Designing an antibody against a Curtobacterium prevent-host-death protein

The target is the prevent-host-death protein from Curtobacterium: MTRRDGKPLVLTTKERSDDDEAVLDIAAQLIAAVTVNEHLPLHDRLAIPYPWLKMLSRADQQQFAREIVDVARGSFSLRQPRRLLLEMQAWRNSAEAIAAGWETTEPELLDEPVVVEKP

The starting antibody Fv, with heavy chain (HC) and light chain (LC) each numbered sequentially: VH: EVQLVESGGGLVQPGGSLRLSCVASGLTVSKYPMSWVRQAPGKGLEWVSAIKAKNGIAYYSDSVKGRFTISRDSSMNTLYLQMDSLRVEDTAVYFCARMLLLELGPARDLVLVIDYWGQGTLVTVSS VL: QSVVTQPPSVSAAPGQKVTISCSGGSFFIGFFGVSWYQQLPGTAPKLLIYDKHRASSGIPDRFSGSKSGTSATLDITGLQTGDEADYYCGTLDVSKNSFVFGGGTKLTVL

Modelled complex:
Amino acid sequence: MTRRDGKPLVLTTKERSDDDEAVLDIAAQLIAAVTVNEHLPLHDRLAIPYPWLKMLSRADQQQFAREIVDVARGSFSLRQPRRLLLEMQAWRNSAEAIAAGWETTEPELLDEPVVVEKP
Amino acid sequence: EVQLVESGGGLVQPGGSLRLSCVASGLTVSKYPMSWVRQAPGKGLEWVSAIKAKNGIAYYSDSVKGRFTISRDSSMNTLYLQMDSLRVEDTAVYFCARMLLLELGPARDLVLVIDYWGQGTLVTVSS
Amino acid sequence: QSVVTQPPSVSAAPGQKVTISCSGGSFFIGFFGVSWYQQLPGTAPKLLIYDKHRASSGIPDRFSGSKSGTSATLDITGLQTGDEADYYCGTLDVSKNSFVFGGGTKLTVL
Repeated sequence: MTRRDGKPLVLTTKERSDDDEAVLDIAAQLIAAVTVNEHLPLHDRLAIPYPWLKMLSRADQQQFAREIVDVARGSFSLRQPRRLLLEMQAWRNSAEAIAAGWETTEPELLDEPVVVEKP
Repeated sequence: EVQLVESGGGLVQPGGSLRLSCVASGLTVSKYPMSWVRQAPGKGLEWVSAIKAKNGIAYYSDSVKGRFTISRDSSMNTLYLQMDSLRVEDTAVYFCARMLLLELGPARDLVLVIDYWGQGTLVTVSS
Repeated sequence: QSVVTQPPSVSAAPGQKVTISCSGGSFFIGFFGVSWYQQLPGTAPKLLIYDKHRASSGIPDRFSGSKSGTSATLDITGLQTGDEADYYCGTLDVSKNSFVFGGGTKLTVL
């Protein structure tokens, strides 16, 4: 869009505008977590704005803390903030699935082999 | 060798009721989330309901909510689907199935699968 | 509400490759790890792929899965006439605590 009164305008979709707002909210919360309560490990600080992290194992909470800061730096450096949004959503979706009780009473992996009916 | 064997399908009038049963062998139904999936003739798969292993809480698709009830009997190792207020649109083959939440690495890499399926039982709702 | 979309049909000649897509709309809400199911004519579906892994060693390695941002794909290489089937993707819709299948893709081998 061209200027009418000296200020350029940008046309964008509703979806992109909502994503940009969500990314700004995440960035603000990450900055707050990094700079406040420095006596706590980062994963415990991140559990304050993201209490759903407590549904994950301690190891996964620590992995989240390591990865989300790196993803944020990479995403903003490349000016691709949706990568941060997708990563955060993936972690949240997993925590919500665990909280909803979708796990078995004993976790199983299907990397090799699940016994299916023999041909 | 895992087997899931459905029974209880048949012909019923609209507004009627049926109870489907699924007897499991080679797996314990109370250990896993268990599910019913249906397929109308010539149509795709539609997930109907699941019952969770850990807390026994049930979830339903919007299309059956309030009309269908999933349950299990651990002593009989059997999954049930009580179908009430049946409609013509409920005509389908109904599959009993096991669900499994898989962790492929860190928890952000979860996937929910349906890895064992029965052969299905046909429910026909017709006047 | 999430919509899981697949092409209604794909076709290719024996020996060639097809790609079947699975997407959860414009947001990734409720869409996480994707599983793929093969339904041969007149049979129950079977689990083929979960995320990017084959469900068992009995699944030929010419079947593979991948994902990119908002979508997942099933690739089948070295097509054989026995691969003619309906293929479904599925995922958990976390927001509704429900499992969702795509509409299915009919594969024809010409």

All structures and binding effects described here are computed, and none has been measured.

HC Glu103, in CDR-H3, lies close to the like-charged target Asp60. What happens when E103R reverses its charge? The modelled interface improves greatly, and this variant becomes the parent. Arg103 forms a salt bridge with Asp60 and a backbone hydrogen bond with target Thr105. The binder shifts, and HC Leu101 also bonds to the Thr105 backbone. Turning repulsion into attraction probably outweighs the polar contacts lost at target Glu108.

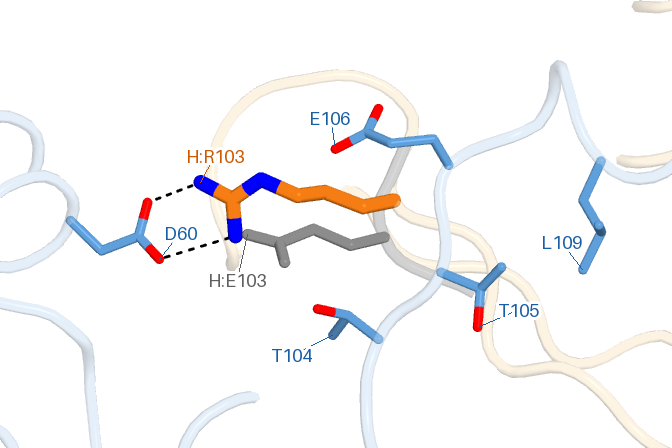
HC E103R with target Asp60, Thr104 and Thr105, showing the old side chain in gray, the new one in orange and target residues in blue. Throughout, dashed lines are the polar contacts of just the one model drawn; the discussion ignores those that don't recur across predictions.

LC Phe27, in CDR-L1, has no steady contact with the target. Does adding a hydroxyl through F27Y matter? The predicted effect is neutral, so the parent stays. Tyr27 reaches target Asn93, but this contact apparently adds little.

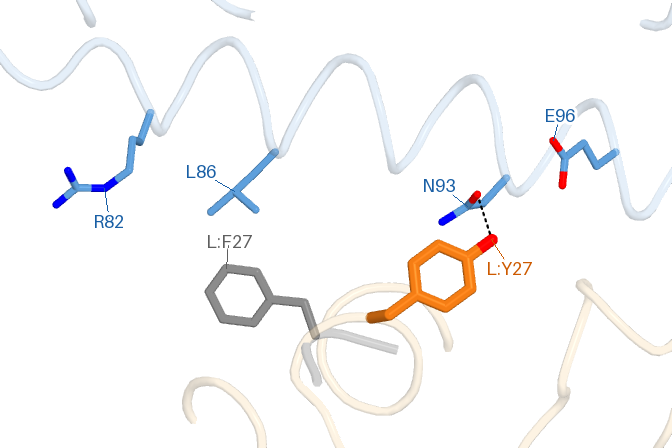
LC F27Y with target Arg82, Leu86, Asn93 and Glu96.

What if HC R103S is combined with LC A55F? Arg103 holds target Asp60 and Thr105, while Ala55, in CDR-L2, only grazes target Leu110 and Asp111. The modelled interface deteriorates. Neither new residue makes a steady contact, and the binder moves, losing the backbone bond from HC Leu101 to Thr105. The missing salt bridge is a likely cause, though the two replacements cannot be separated.

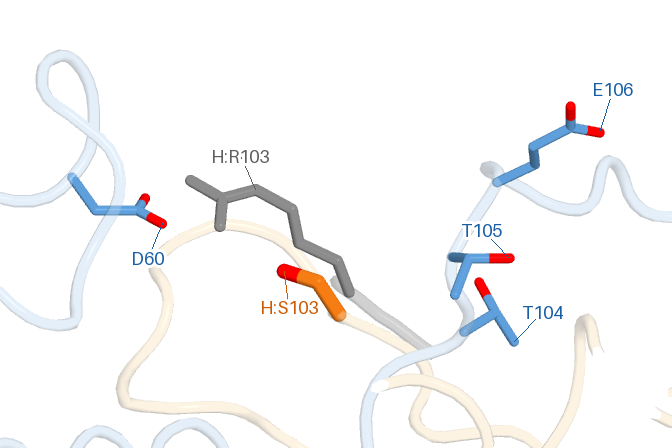
HC R103S with target Asp60, Thr104, Thr105 and Glu106.

In CDR-L3, LC Asn97 makes a hydrogen bond to target Trp102. How does N97R fare? Its predicted effect is strongly negative. Arg97 finds no lasting partner, and LC Phe32 and Val94 both lose touch with target Ala97. A long, charged side chain may fit poorly beside the tryptophan and disturb the packing nearby.

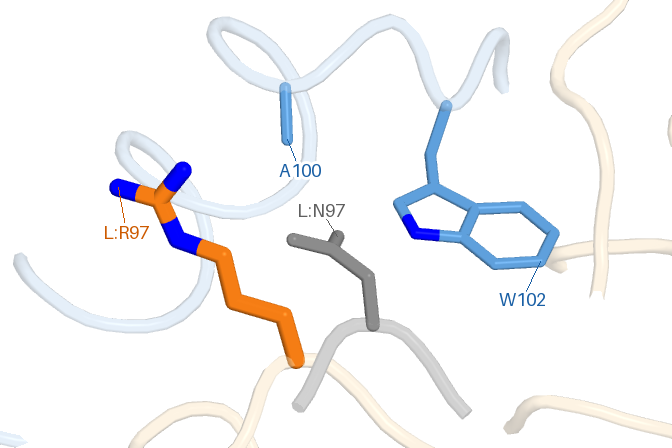
LC N97R with target Ala100 and Trp102.

HC Arg98, at the base of CDR-H3, only brushes target Leu109 in the parent. What does shortening it with R98S do? The modelled interface deteriorates. Ser98 has no steady contact, and the binder settles differently, with HC Leu100, Leu101 and Leu102 losing contacts at target Leu109 and Thr105. So faint an original contact hardly explains this, and the arginine may instead support the loop's shape.

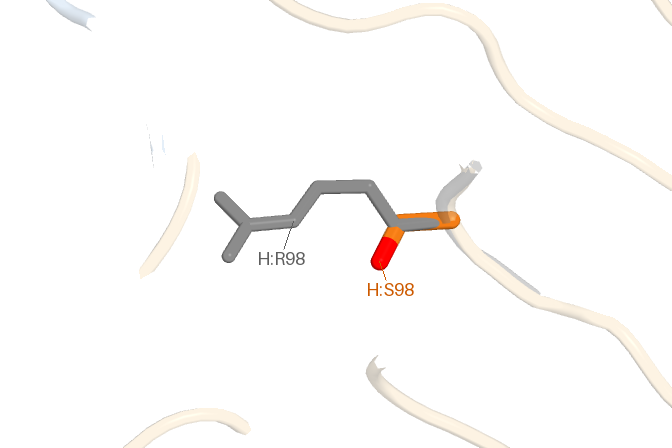
HC R98S, with the old binder laid onto the new pose and no target residue near enough to draw.

HC Leu110, further along CDR-H3, rests against target Ser94. What follows from putting a charge there with L110R? The predicted effect is sharply negative. Arg110 keeps the Ser94 contact and gains a salt bridge with target Asp60, but the binder shifts and loses contacts with target Thr105 and Leu109. The site probably suits a hydrophobic side chain, and a new salt bridge does not repay the disruption.

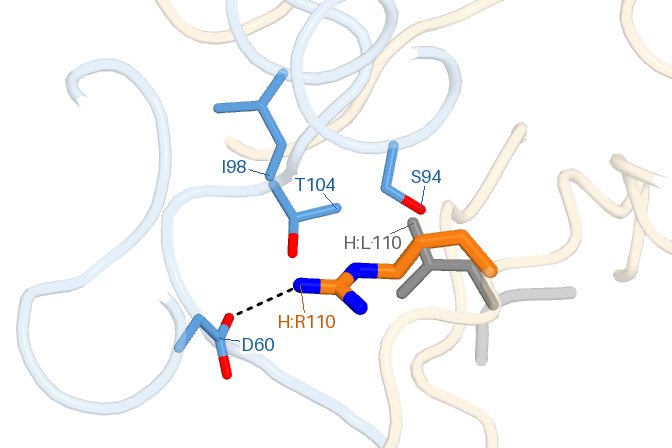
HC L110R with target Asp60, Ser94, Ile98 and Thr104.

How does a large aromatic, introduced by HC R103W, compare with the arginine that binds target Asp60 and Thr105? The modelled interface deteriorates badly. Trp103 lies against target Ile98, while the salt bridge and backbone bond disappear and the binder moves. Bulk seems a poor substitute for a charge that complements Asp60.

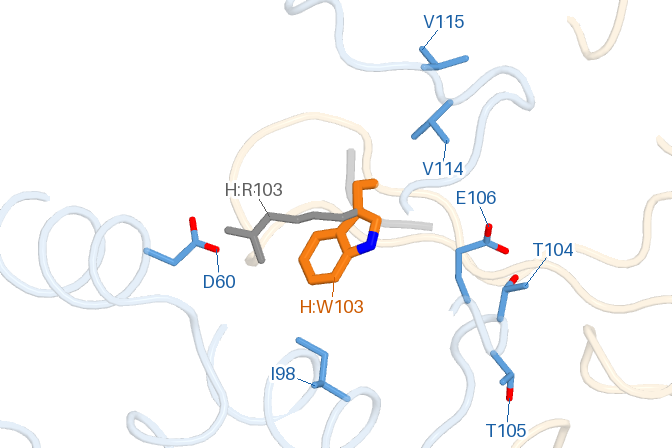
HC R103W with target Asp60, Ile98, Thr104 and Thr105.

HC Pro106, in the middle of CDR-H3, sits against target Gln63 and Trp91. What is the effect of P106R? The prediction is positive, and the variant becomes the new parent. Arg106 forms salt bridges with target Glu67 and Glu87, while HC Ala107 takes up contact with Trp91. HC Leu101 and Arg103 also close on target Thr104. The likely reason is that arginine can reach and complement an acidic patch that proline cannot.

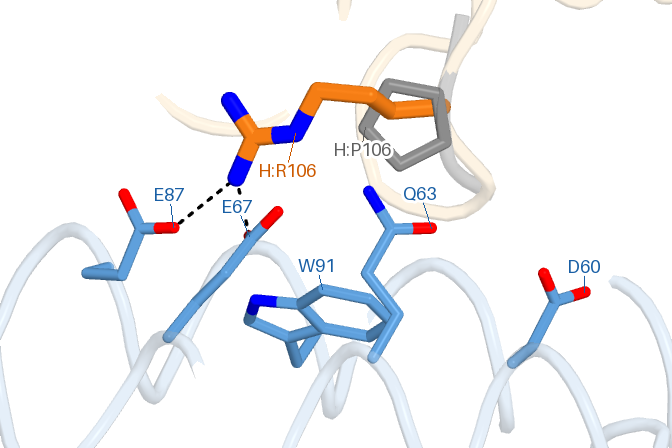
HC P106R with target Gln63, Glu67, Glu87 and Trp91.

What comes of pairing LC F27I with LC S56Y? Phe27 has no stable contact, and Ser56, in CDR-L2, just skims target Asp111. The modelled interface is essentially unchanged, and the parent is kept. Ile27 makes no steady contact either, whereas Tyr56 spreads along target Leu110, Asp111, Glu112 and Pro113. Extra contact at this edge apparently need not improve a design.

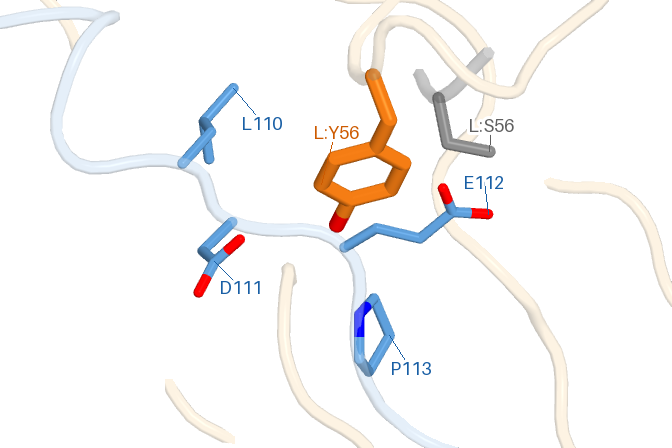
LC S56Y with target Leu110, Asp111, Glu112 and Pro113.

Consider again HC Leu110, lying against target Ser94. What does the small, polar replacement L110S do? The predicted effect is strongly negative. Ser110 scarcely reaches Ser94, and the shifted binder loses contacts with target Thr104 and Leu109. Since arginine also fares poorly here, leucine's hydrophobic shape probably helps seat the loop.

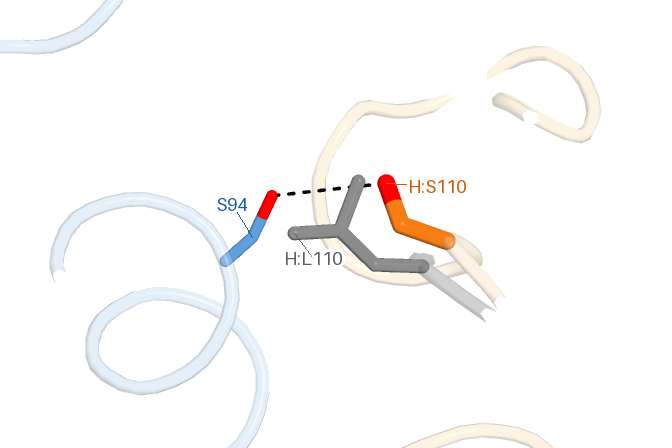
HC L110S with target Ser94, the old binder being laid onto the new pose.

HC Leu101 touches target Trp102 and Thr104 and bonds to the Thr105 backbone, while the framework residue LC Tyr50 meets target Pro107 and Leu110. How do HC L101V and LC Y50W do together? The modelled interface deteriorates severely. Val101 touches target Trp102 and Glu103, Trp50 meets target Val114 instead of its former partners, and both backbone bonds to Thr105 vanish as the binder moves. Either replacement could have upset the alignment with this target loop.

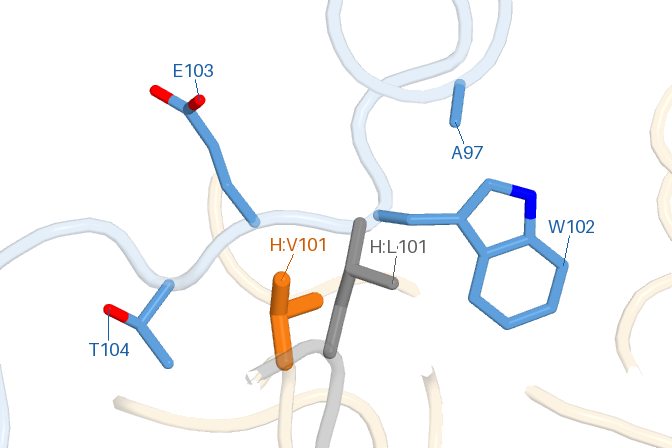
HC L101V with target Ala97, Trp102, Glu103 and Thr104.

What happens when L102N makes HC Leu102 polar, given that it lies against target Thr105 and Leu110? The predicted effect is negative. Asn102 keeps only the Leu110 contact, and the binder shifts away from contacts at target Thr104 and Leu109. An amide is probably a poorer partner than leucine for this partly hydrophobic surface.

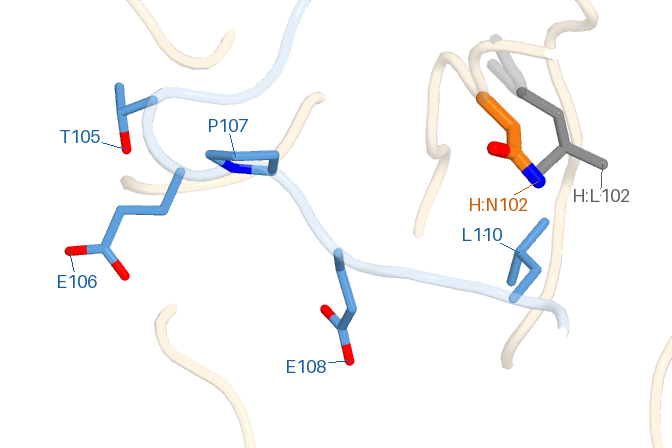
HC L102N with target Thr105, Pro107 and Leu110.

HC Arg103 now touches target Thr104 as well as binding Asp60 and Thr105. Where does R103T lead? The modelled interface deteriorates. Thr103 retains the backbone bond to Thr105 and touches target Glu106, but the salt bridge and the Thr104 contact are gone. Together with the other variants here, this suggests that the backbone bond is not enough and that arginine's charge and reach matter.

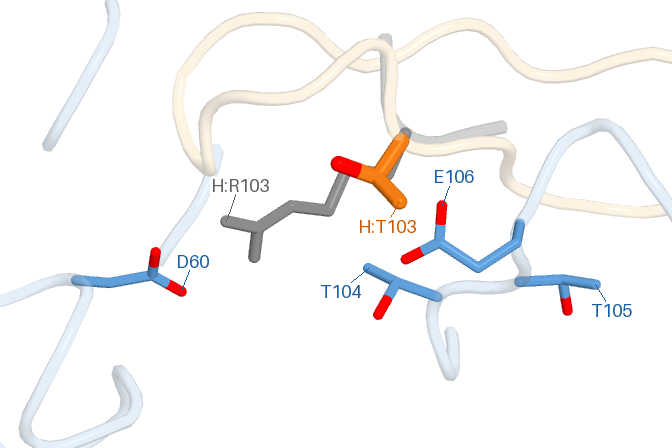
HC R103T with target Asp60, Thr104, Thr105 and Glu106.

HC Lys52, in CDR-H2, bonds to the backbone of target Ala100 and leans on target Trp102, while LC Phe32 touches target Asn93 and Ala97. What if both become leucine, through HC K52L and LC F32L? The modelled interface improves, and this variant takes over as the parent. Leu52 lies against target Gly101 and Trp102, Leu32 keeps the Asn93 contact, and LC Phe31 gains a backbone hydrogen bond to Asn93. Nonpolar packing beside Trp102 may help, as may the adjustment in CDR-L1, but neither replacement is tested alone. LC Asn97 loses its bond to Trp102, so that bond by itself probably does not explain the N97R result.

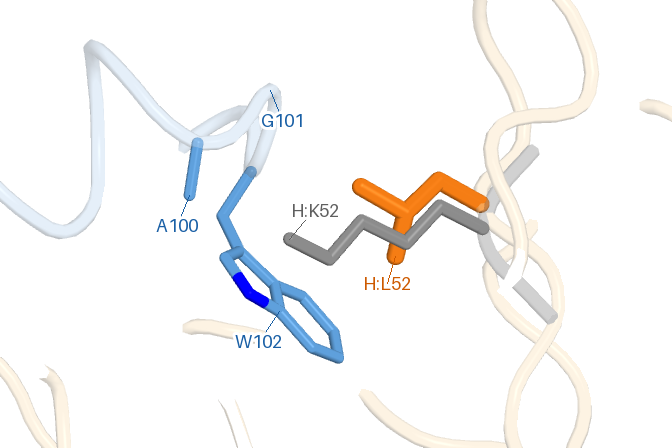
HC K52L with target Ala100, Gly101 and Trp102.

What do two tryptophans, HC L102W and LC V94W, bring? Leu102 currently touches target Leu110, and Val94, in CDR-L3, meets target Asn93, Glu96 and Ala97. Their joint predicted effect is negative. The HC tryptophan trades Leu110 for target Thr105, Glu106 and Pro107, and the LC tryptophan gains a hydrogen bond to Asn93 but leaves Ala97. LC Tyr50 also loses target Leu110. The larger rings may displace useful packing, though the cost cannot be assigned to either one.

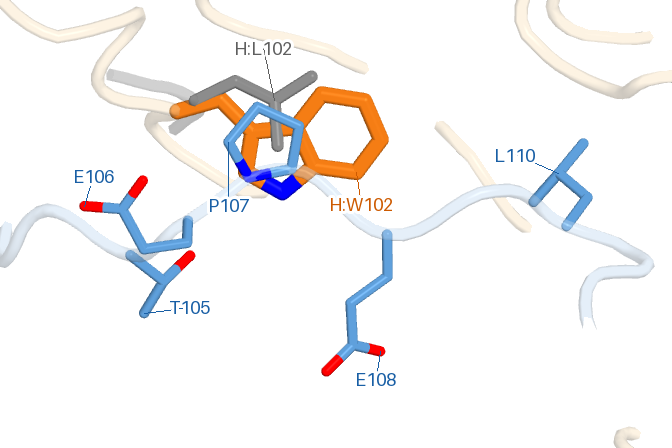
HC L102W with target Thr105, Glu106, Pro107 and Leu110.

LC Ser56 makes only a glancing contact with target Asp111. Does removing its side chain with S56G make a difference? The predicted effect is negligible, and the parent stays. Gly56 grazes Asp111 in the same way. As with tyrosine, the position seems too peripheral to matter much.

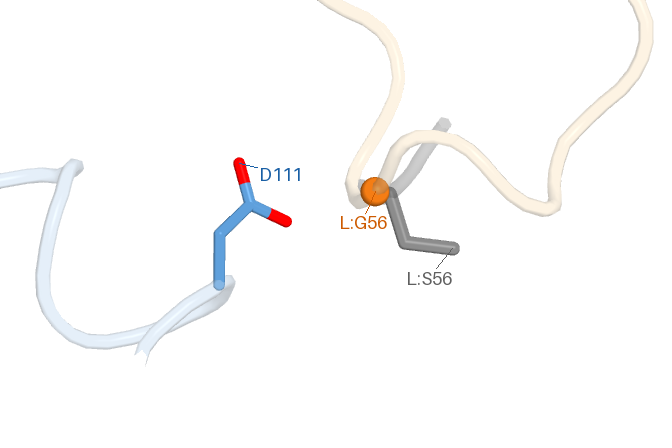
LC S56G with target Asp111.

The best design carries HC K52L, E103R and P106R together with LC F32L. Its modelled interface is greatly improved over the start and is predicted with confidence.

Its sequence is: VH: EVQLVESGGGLVQPGGSLRLSCVASGLTVSKYPMSWVRQAPGKGLEWVSAILAKNGIAYYSDSVKGRFTISRDSSMNTLYLQMDSLRVEDTAVYFCARMLLLRLGRARDLVLVIDYWGQGTLVTVSS VL: QSVVTQPPSVSAAPGQKVTISCSGGSFFIGFLGVSWYQQLPGTAPKLLIYDKHRASSGIPDRFSGSKSGTSATLDITGLQTGDEADYYCGTLDVSKNSFVFGGGTKLTVL

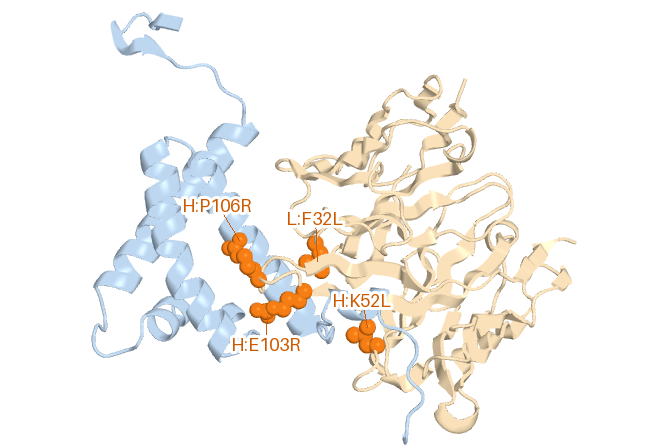
The whole final complex, with the target in pale blue, the binder in pale orange and side chains that differ from the start as orange spheres.

What, then, does this target want from a binder? The predictions favor a CDR-H3 that presents arginines to its acidic residues: HC Arg103 to Asp60, HC Arg106 to Glu67 and Glu87, and the original HC Arg108, never varied, to Glu87. They also favor keeping the backbone bonds from HC Leu101 and Arg103 to target Thr105, with leucine at HC 102 and 110 for hydrophobic packing. In the final model, largely nonpolar side chains surround target Trp102, namely HC Pro33, Leu52, Met99, Leu101 and Leu112 and LC Leu92. LC Phe31, Leu32 and Val94 meet the helix at target Asn93, with the two leucine replacements, HC 52 and LC 32, supported only as a pair.

The predictions disfavor acidic, small or aromatic residues at HC 103, polar or charged ones at HC 110, asparagine at HC 102, serine at HC 98 and arginine at LC 97. Both pairs that introduce tryptophan also fare poorly, while LC 27 and 56 tolerate the replacements tried without predicted gain. Added charge or contact is favored where it complements the target and leaves CDR-H3 seated along Thr104, Thr105 and Leu109.